# Minibinder variants against a DUF4279 domain-containing protein

Target, the DUF4279 domain-containing protein from Olsenella sp. oral taxon 807: MRPRANVRVLITGEGLDLDAITEALGVEPTYTRLGETYDDWEYTIPRAECASVSERLGTLRRALGDGAGRLAPALEGRDANVGVELSVHAVIGDEPDLTLTRGDLAFLGTLGAEFGIDPYPYYPDEADDLPPVGEGA

Starting binder: RRRFQRRWRRKIHRLLRALQANGVRILSVEFFASDGSVYPIDPDDENDKAGLGDYPRFSIRILMEVPQ

Predicted structure:
């Protein structure tokens, strides 16, 4: 059974300029929130089959394109955290390759991002319970 | 269930060693348990037992400084 993973950029911080982030990254957020203390900006690419986390990171990198380099200037002077996260659904024994390429590292560095993986394990007799592709949030 | 977490931890440690061998500086590694607990993981200690437990869900965050 092939692994299935989404991938997202999550930006959190106080007093975020959400429109500036959208303009800088060049993609519409899939979720935003203006909180009492912290604001959220999120862009999630839905779950897809993959053999590696690098495949999903590559998809995010291509979606952002040149926008990845515009994020840090757009956040300058603000107390913001940038994270890239994958939620991974995989059968035990069939986990995706976790190796990152130099291109993946450069992409994460350009974003100034923390990198996280959120695994959801399935036993082999639960393989049919993996959530379908295309649902990620 | 602890065996599954250990399997993922071994994969993570293997990744961290490969990153360090390529000049990446690992600034922190944090294990987030489903009960809300957060445990720092020592990237240089393959026998680190911080946060090892029977969790239905967990995540790992890696903060890194990429050379260049």
């Amino acid at each position: 059974m092939r692994p299935r993973a989404n991938v997202r950029v999550l930006i959190t911080g106080e007093g975020l300029d959400l429109d500036a982030i959208t303009e800088a990254l060049g993609v519409e957020p899939t979720y935003t929130r203006l909180g009492e203390t912290y604001d959220d900006w999120e862009y999630t690419i839905p779950r897809a089959e993959c053999a590696s986390v690098s495949e999903r990171l590559g998809t995010l990198r291509r979606a952002l394109g040149d926008g990845a380099g515009r994020l840090a200037p757009a956040l300058e002077g603000r107390d913001a955290n940038v994270g890239v996260e994958l939620s991974v659904h995989a059968v035990i024994g069939d986990e995706p390759d976790l190796t990152l390429t130099r291109g993946d590292l450069a992409f994460l560095g350009t974003l100034g991002a923390e990198f996280g993986i959120d695994p959801y394990p399935y036993y082999p007799d639960e393989a049919d319970d993996l959530p379908p592709v295309g649902e990620g949030a | 269930r602890r065996r599954f977490q250990r399997r993922w931890r071994r994969k993570i440690h293997r990744l961290l060693r490969a990153l360090q061998a390529n000049g990446v500086r690992i600034l922190s590694v944090e294990f987030f348990a489903s009960d809300g607990s957060v445990y720092p993981i020592d990237p240089d200690d393959e026998n680190d037992k911080a946060g090892l437990g029977d969790y239905p869900r967990f995540s790992i965050r890696i903060l890194m400084e990429v050379p260049q």

All structures here are predictions, and every outcome is computed from them rather than measured.

Round 1. L15G, in the binder's first helix, is predicted to diminish binding relative to the starting design, which remains the incumbent. Leu15 only grazes target Leu98, Thr99 and Leu100, yet with glycine the binder can no longer be placed reliably on the target. Glycine removes a nonpolar side chain and tends to destabilize helices, and either effect could be responsible.

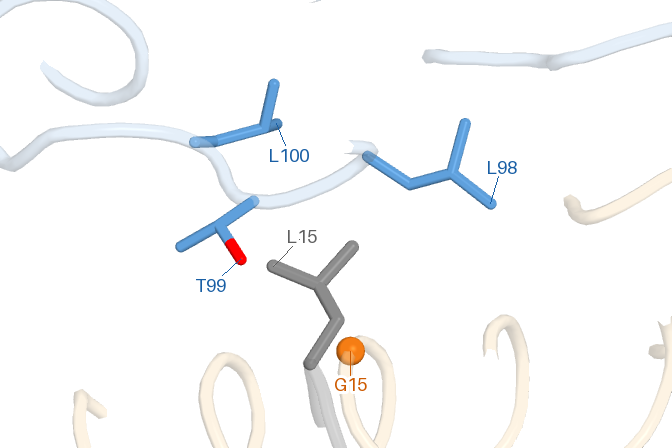
L15G beside target Leu98, Thr99 and Leu100, with the old side chain in gray, the new residue in orange and the target's residues in blue. The close-ups each come from a single predicted structure, whose polar contacts are dashed; the discussion ignores those that don't recur across predictions.

Round 2. I12T, in the same helix, scores below the incumbent and is dropped. Ile12 makes marginal contact with target Leu98, and the threonine variant yields no dependable model of the complex. Threonine keeps the branched shape but is smaller and more polar, which may suit this nonpolar neighborhood less well.

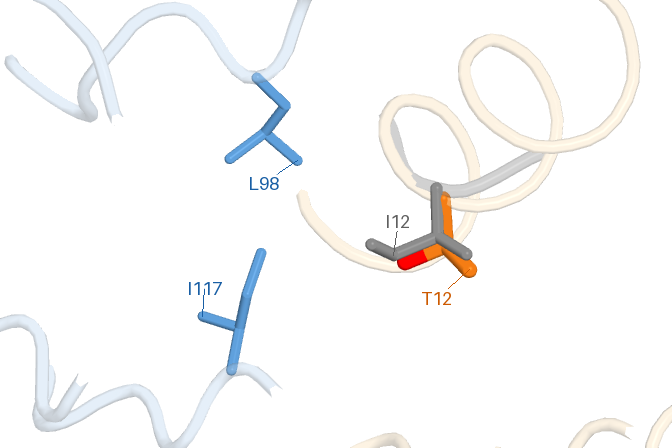
I12T with target Leu98 and Ile117.

Round 3. R1H, in the binder's N-terminal loop, is predicted to boost binding and becomes the incumbent. Arg1 hydrogen-bonds to target Tyr123 and rests against it, whereas histidine hardly reaches it. Elsewhere, binder Trp8 gains packing against target Val88 and Pro96, and binder Ile12 against target Leu98, while binder Lys11 loses its salt bridge to target Glu95. The benefit may come from closer nonpolar packing along the helix.

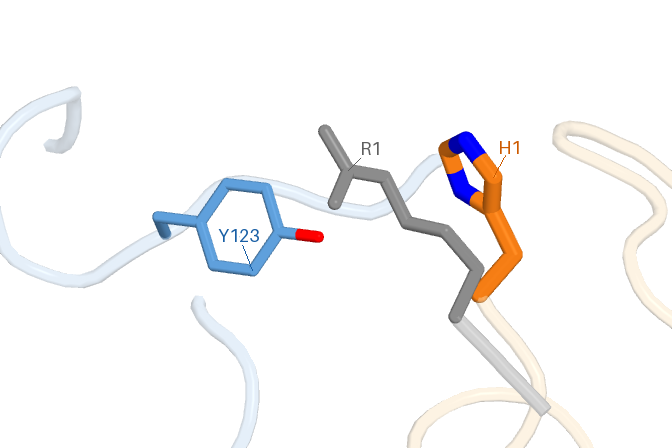
R1H beside target Tyr123.

Round 4. M64I and V66M, in the binder's third strand and the loop after it, are together disfavored by the calculation. Position 64 trades faint contacts with target Leu105 and Phe115 for an equally faint one with Leu108. Val66 lies against target Leu105 and Gly109, but methionine keeps only Leu105. Binder Ile12 also loses its packing with target Leu98, and binder Arg61 its contacts with target Gly116 and Asp118. The cost cannot be assigned to either mutation alone.

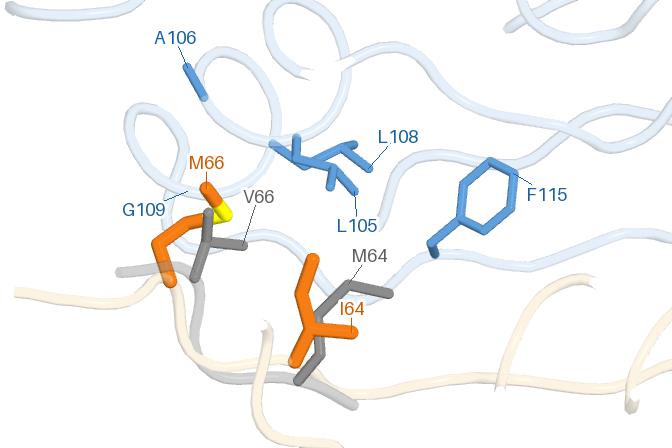
M64I and V66M with target Leu105, Ala106, Leu108, Gly109 and Phe115.

Round 5. The helix mutations K11R and L19F are jointly expected to reduce affinity. Lys11 sits against target Glu95 and Leu98; arginine keeps Leu98 and hydrogen-bonds to the backbone of target Pro96. Phe19 retains leucine's contact with target Leu105 and adds Leu100. However, the packing gained by binder Trp8 and Ile12 in round 3 disappears, which may outweigh these additions. Neither mutation is kept.

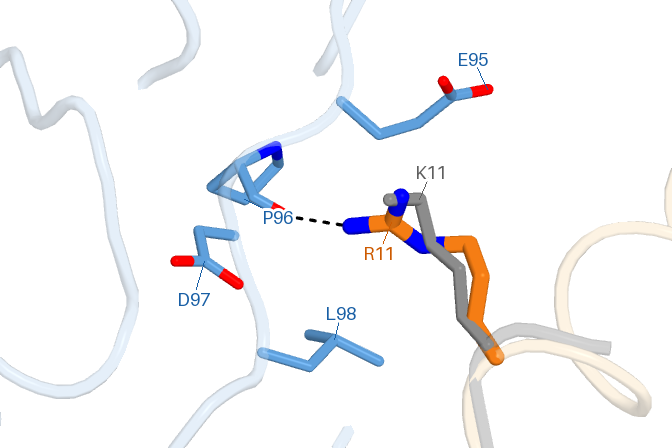
K11R with target Glu95, Pro96, Asp97 and Leu98.

Round 6. R57Y, in the loop before the binder's third strand, is computed to be unfavorable. Arg57 lies against target Tyr120, which the new tyrosine only brushes. A gain in packing between binder Val24 and target Leu105 does not compensate. Arginine's flat, charged guanidinium group often pairs well with aromatic rings, and that may be what is lost.

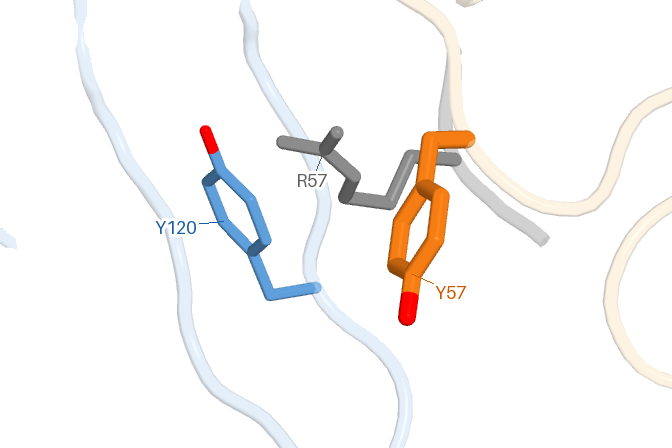
R57Y beside target Tyr120.

Round 7. F58V, in the third strand, scores below the incumbent. Phe58 packs against target Pro119, and with valine the prediction settles on no trustworthy binding arrangement. An aromatic face is a good partner for a proline ring, and valine is probably too short to replace it.

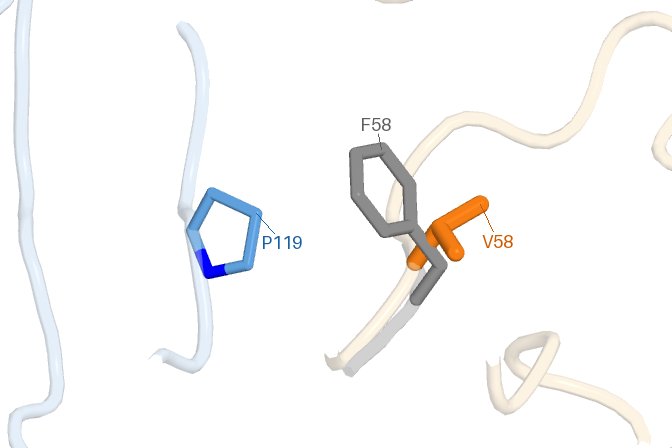
F58V beside target Pro119.

Round 8. A18N, in the first helix, is expected to enhance affinity greatly and joins R1H in the incumbent. Alanine has no consistent target contact, whereas asparagine packs against target Thr99 and hydrogen-bonds to the backbone of Leu100. Binder Leu15 also gains packing with target Phe115, as do binder Asn22 and Val24 with target Leu105. The short amide plausibly anchors this part of the helix and helps its neighbors settle onto nonpolar surface.

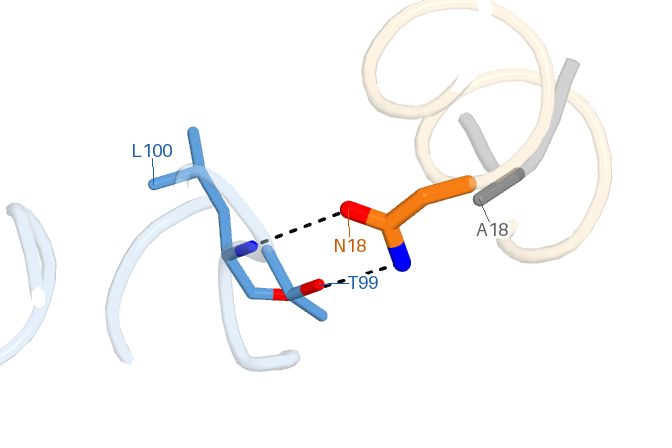
A18N with target Thr99 and Leu100.

Round 9. V24M, in the loop after that helix, is strongly disfavored by the calculation. Both side chains contact target Leu105, but packing is lost between binder Val66 and that same leucine, binder Arg7 and target Glu95, and binder Ile12 and target Leu98. The longer methionine may crowd the site and shift the binder.

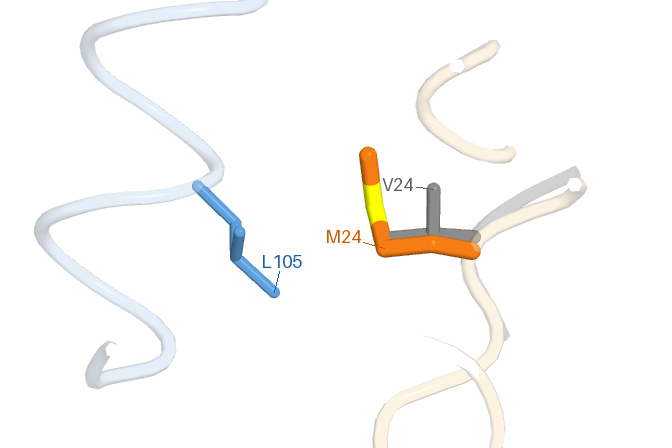
V24M beside target Leu105.

Round 10. I12V is predicted to diminish binding. In the incumbent's helix, Ile12 packs against target Leu98, while valine, one carbon smaller, scarcely meets it. Because valine is also nonpolar, this result and round 2 together suggest that side-chain size matters here, beyond any effect of polarity.

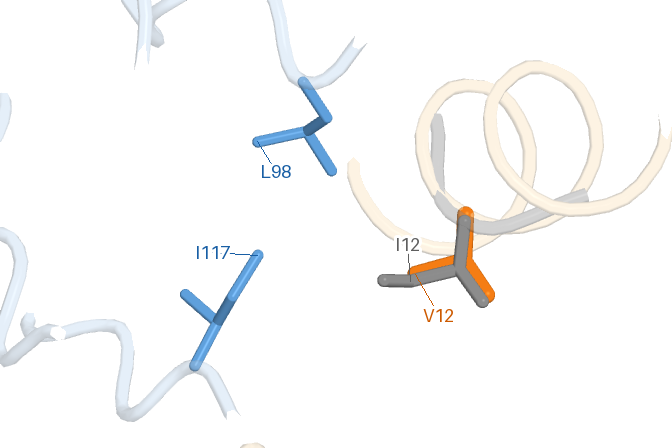
I12V with target Leu98 and Ile117.

Round 11. L15W scores far below the incumbent. Binder Leu15 now nestles among target Leu98, Leu100 and Phe115, and tryptophan leaves the bound arrangement uncertain. Its indole ring is probably too large for the space. With glycine also disfavored, the site appears to call for a medium-sized nonpolar side chain.

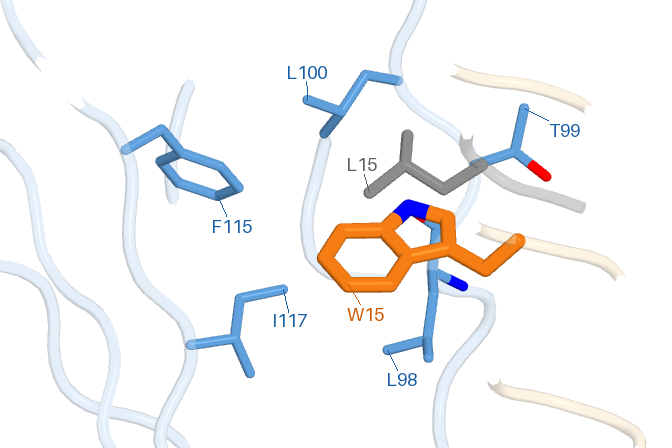
L15W with target Leu98, Thr99, Leu100, Phe115 and Ile117.

Round 12. I60Y and L63R, both in the third strand, are computed to be favorable as a pair and are carried forward. Tyr60 preserves isoleucine's backbone hydrogen bond with target Ile117. Leu63 only skims target Glu114, whereas arginine packs against it and forms a salt bridge. Binder Arg7 and Ile12 lose packing with target Glu95 and Leu98, respectively. The new charge pair is a plausible source of the gain, but neither mutation is tested alone.

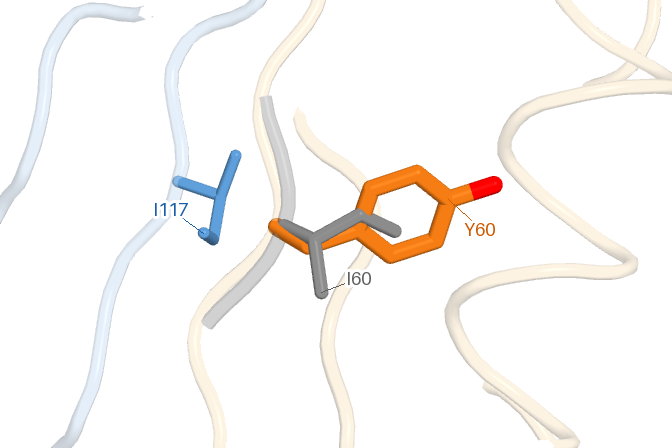
I60Y beside target Ile117.

Round 13. R57K is expected to reduce affinity sharply. Lysine gives up arginine's packing against target Tyr120 and makes only glancing contacts with target Tyr123 and Glu126. The salt bridge from binder Arg63 to target Glu114 also disappears. Positive charge alone seems insufficient in this loop, which, together with round 6, points to arginine's particular shape and reach.

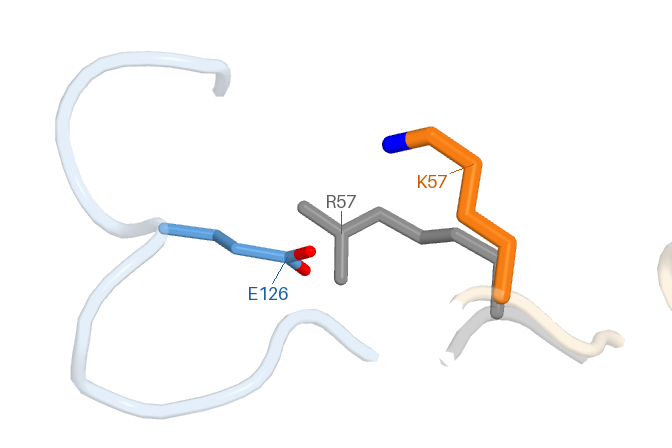
R57K near target Glu126, with the old binder superimposed on the new pose.

Round 14. V66I scores about level with the incumbent, so valine stays. In this C-terminal loop, isoleucine keeps the contacts with target Leu105 and Gly109 and adds Leu108. Binder Arg3 also gains packing with target Ile92, and binder Phe4 with target Tyr122 and Tyr123. The contacts do not explain why these additions bring no predicted benefit.

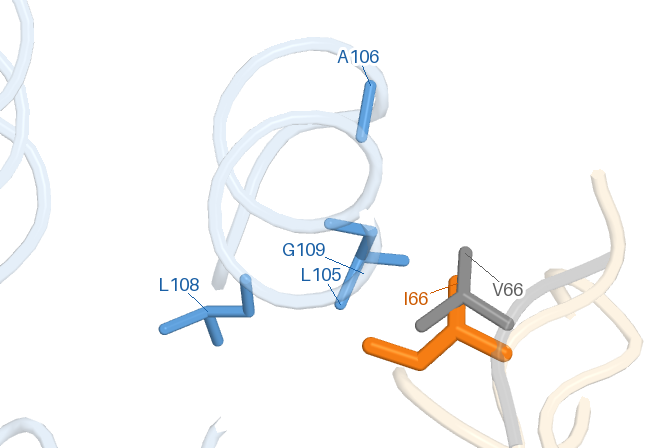
V66I with target Leu105, Ala106, Leu108 and Gly109.

Round 15. R61Y with V66L is disfavored by the calculation. On the third strand, Arg61 forms salt bridges to target Glu85 and Asp118. Tyrosine hydrogen-bonds to Glu85 and packs against it and target Glu114 and Gly116, but carries no charge. Leu66 adds contact with target Leu108, and binder Arg57 picks up a salt bridge to target Asp118. Losing a positive charge beside three acidic residues may be the cost, although a contribution from V66L cannot be excluded.

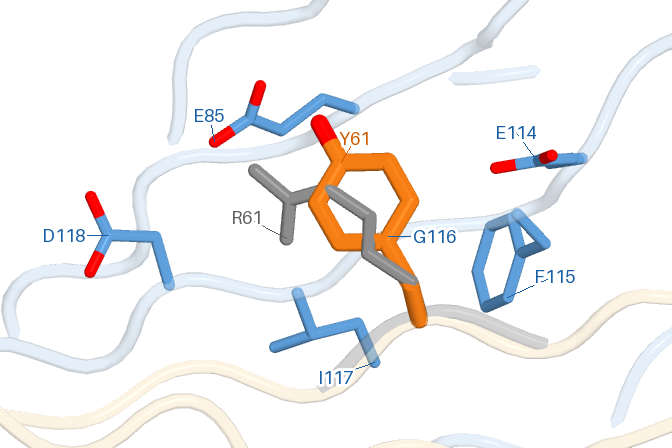
R61Y with target Glu85 and Glu114 through Asp118.

Round 16. Y60R is predicted to diminish binding greatly. The backbone hydrogen bond to target Ile117 survives, but binder Trp8, Leu15 and Phe58 lose packing with target Val88, Phe115 and Pro119, respectively. New hydrogen bonds from binder His1 and Arg7 to target Tyr123 and Gly93 do not make up for this. A charged side chain at position 60 may disturb the nonpolar packing shared by helix and strand.

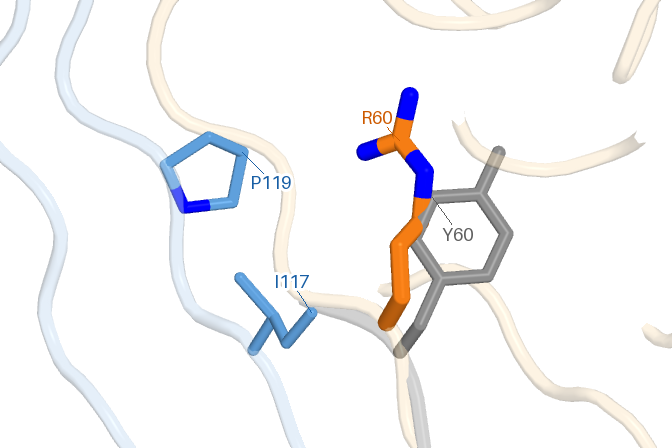
Y60R with target Ile117 and Pro119.

Round 17. Y60Q and R61H together score far below the incumbent. Gln60 keeps the backbone bond to target Ile117, but His61 forms neither of arginine's salt bridges and touches the target only lightly. Binder Trp8 and Asn18 lose packing with target Val88 and Thr99, and binder Lys11 loses its hydrogen bond to target Pro96. Greater polarity at position 60, lost charge at 61, or both could be responsible.

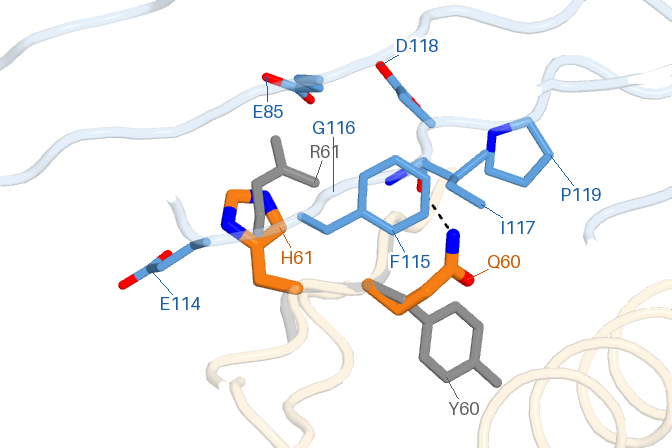
Y60Q and R61H with target Glu85 and Glu114 through Pro119.

Round 18. R61K is computed to be roughly neutral, and the incumbent keeps arginine. Lysine replaces the salt bridges to target Glu85 and Asp118 with one to target Glu114. This acidic patch offers several partners, so a flexible, positively charged side chain may matter more than any particular pairing.

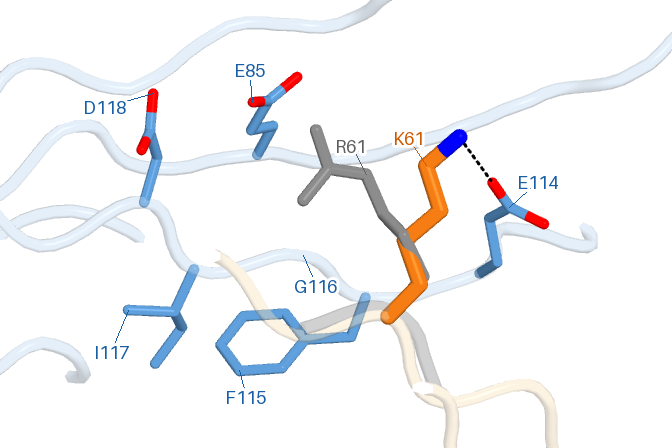
R61K with target Glu85 and Glu114 through Asp118.

Round 19. I12Y is strongly disfavored by the calculation. In this incumbent, Ile12 makes only light contact with target Leu98, and tyrosine just brushes target Leu98, Phe115 and Ile117. These contacts do not account for so large a drop, though the bulky ring may fit poorly where the helix meets the target.

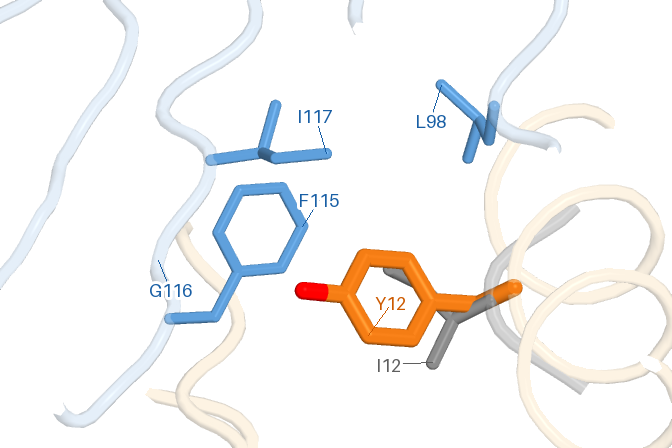
I12Y with target Leu98, Phe115, Gly116 and Ile117.

The best design overall is the incumbent from round 12, which carries R1H, A18N, I60Y and L63R. It scores far above the starting binder, and its interface is predicted with confidence.

Final binder: HRRFQRRWRRKIHRLLRNLQANGVRILSVEFFASDGSVYPIDPDDENDKAGLGDYPRFSYRIRMEVPQ

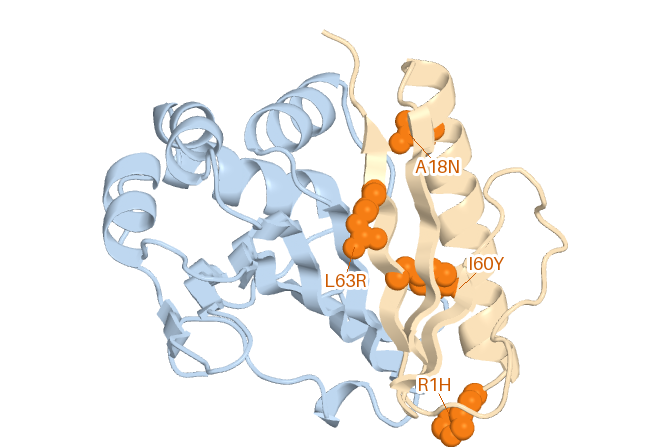
The final complex, with the target in pale blue, the binder in pale orange and side chains that differ from the start as orange spheres.

The predictions favor a binder whose helix covers the target's nonpolar surface with closely fitted side chains. Binder Phe4 and Trp8 supply aromatic packing around target Pro119, and binder Leu15 fits among target Leu98, Leu100 and Phe115. Leucine at 15 and isoleucine at 12 score above both the smaller and the larger replacements tried. Among the helix's polar contacts, binder Arg7 pairs with target Glu95 and binder Asn22 with target Arg102, while asparagine at 18, bonded to the backbone of target Leu100, gives the largest computed gain.

Along the binder's strand, the predictions favor backbone pairing from positions 60 and 62 to target Ile117 and Phe115, with phenylalanine at 58 and a largely nonpolar side chain such as tyrosine at 60. Positive charges at 61 and 63 complement target Glu85, Glu114 and Asp118. Lysine serves at 61, but position 57 prefers arginine against target Tyr120. Near target Leu105, compact branched residues are favored: valine at binder position 24, and valine or isoleucine at 66. The changes most clearly to avoid are added bulk at 12, 15 or 24, arginine at 60 and lysine at 57.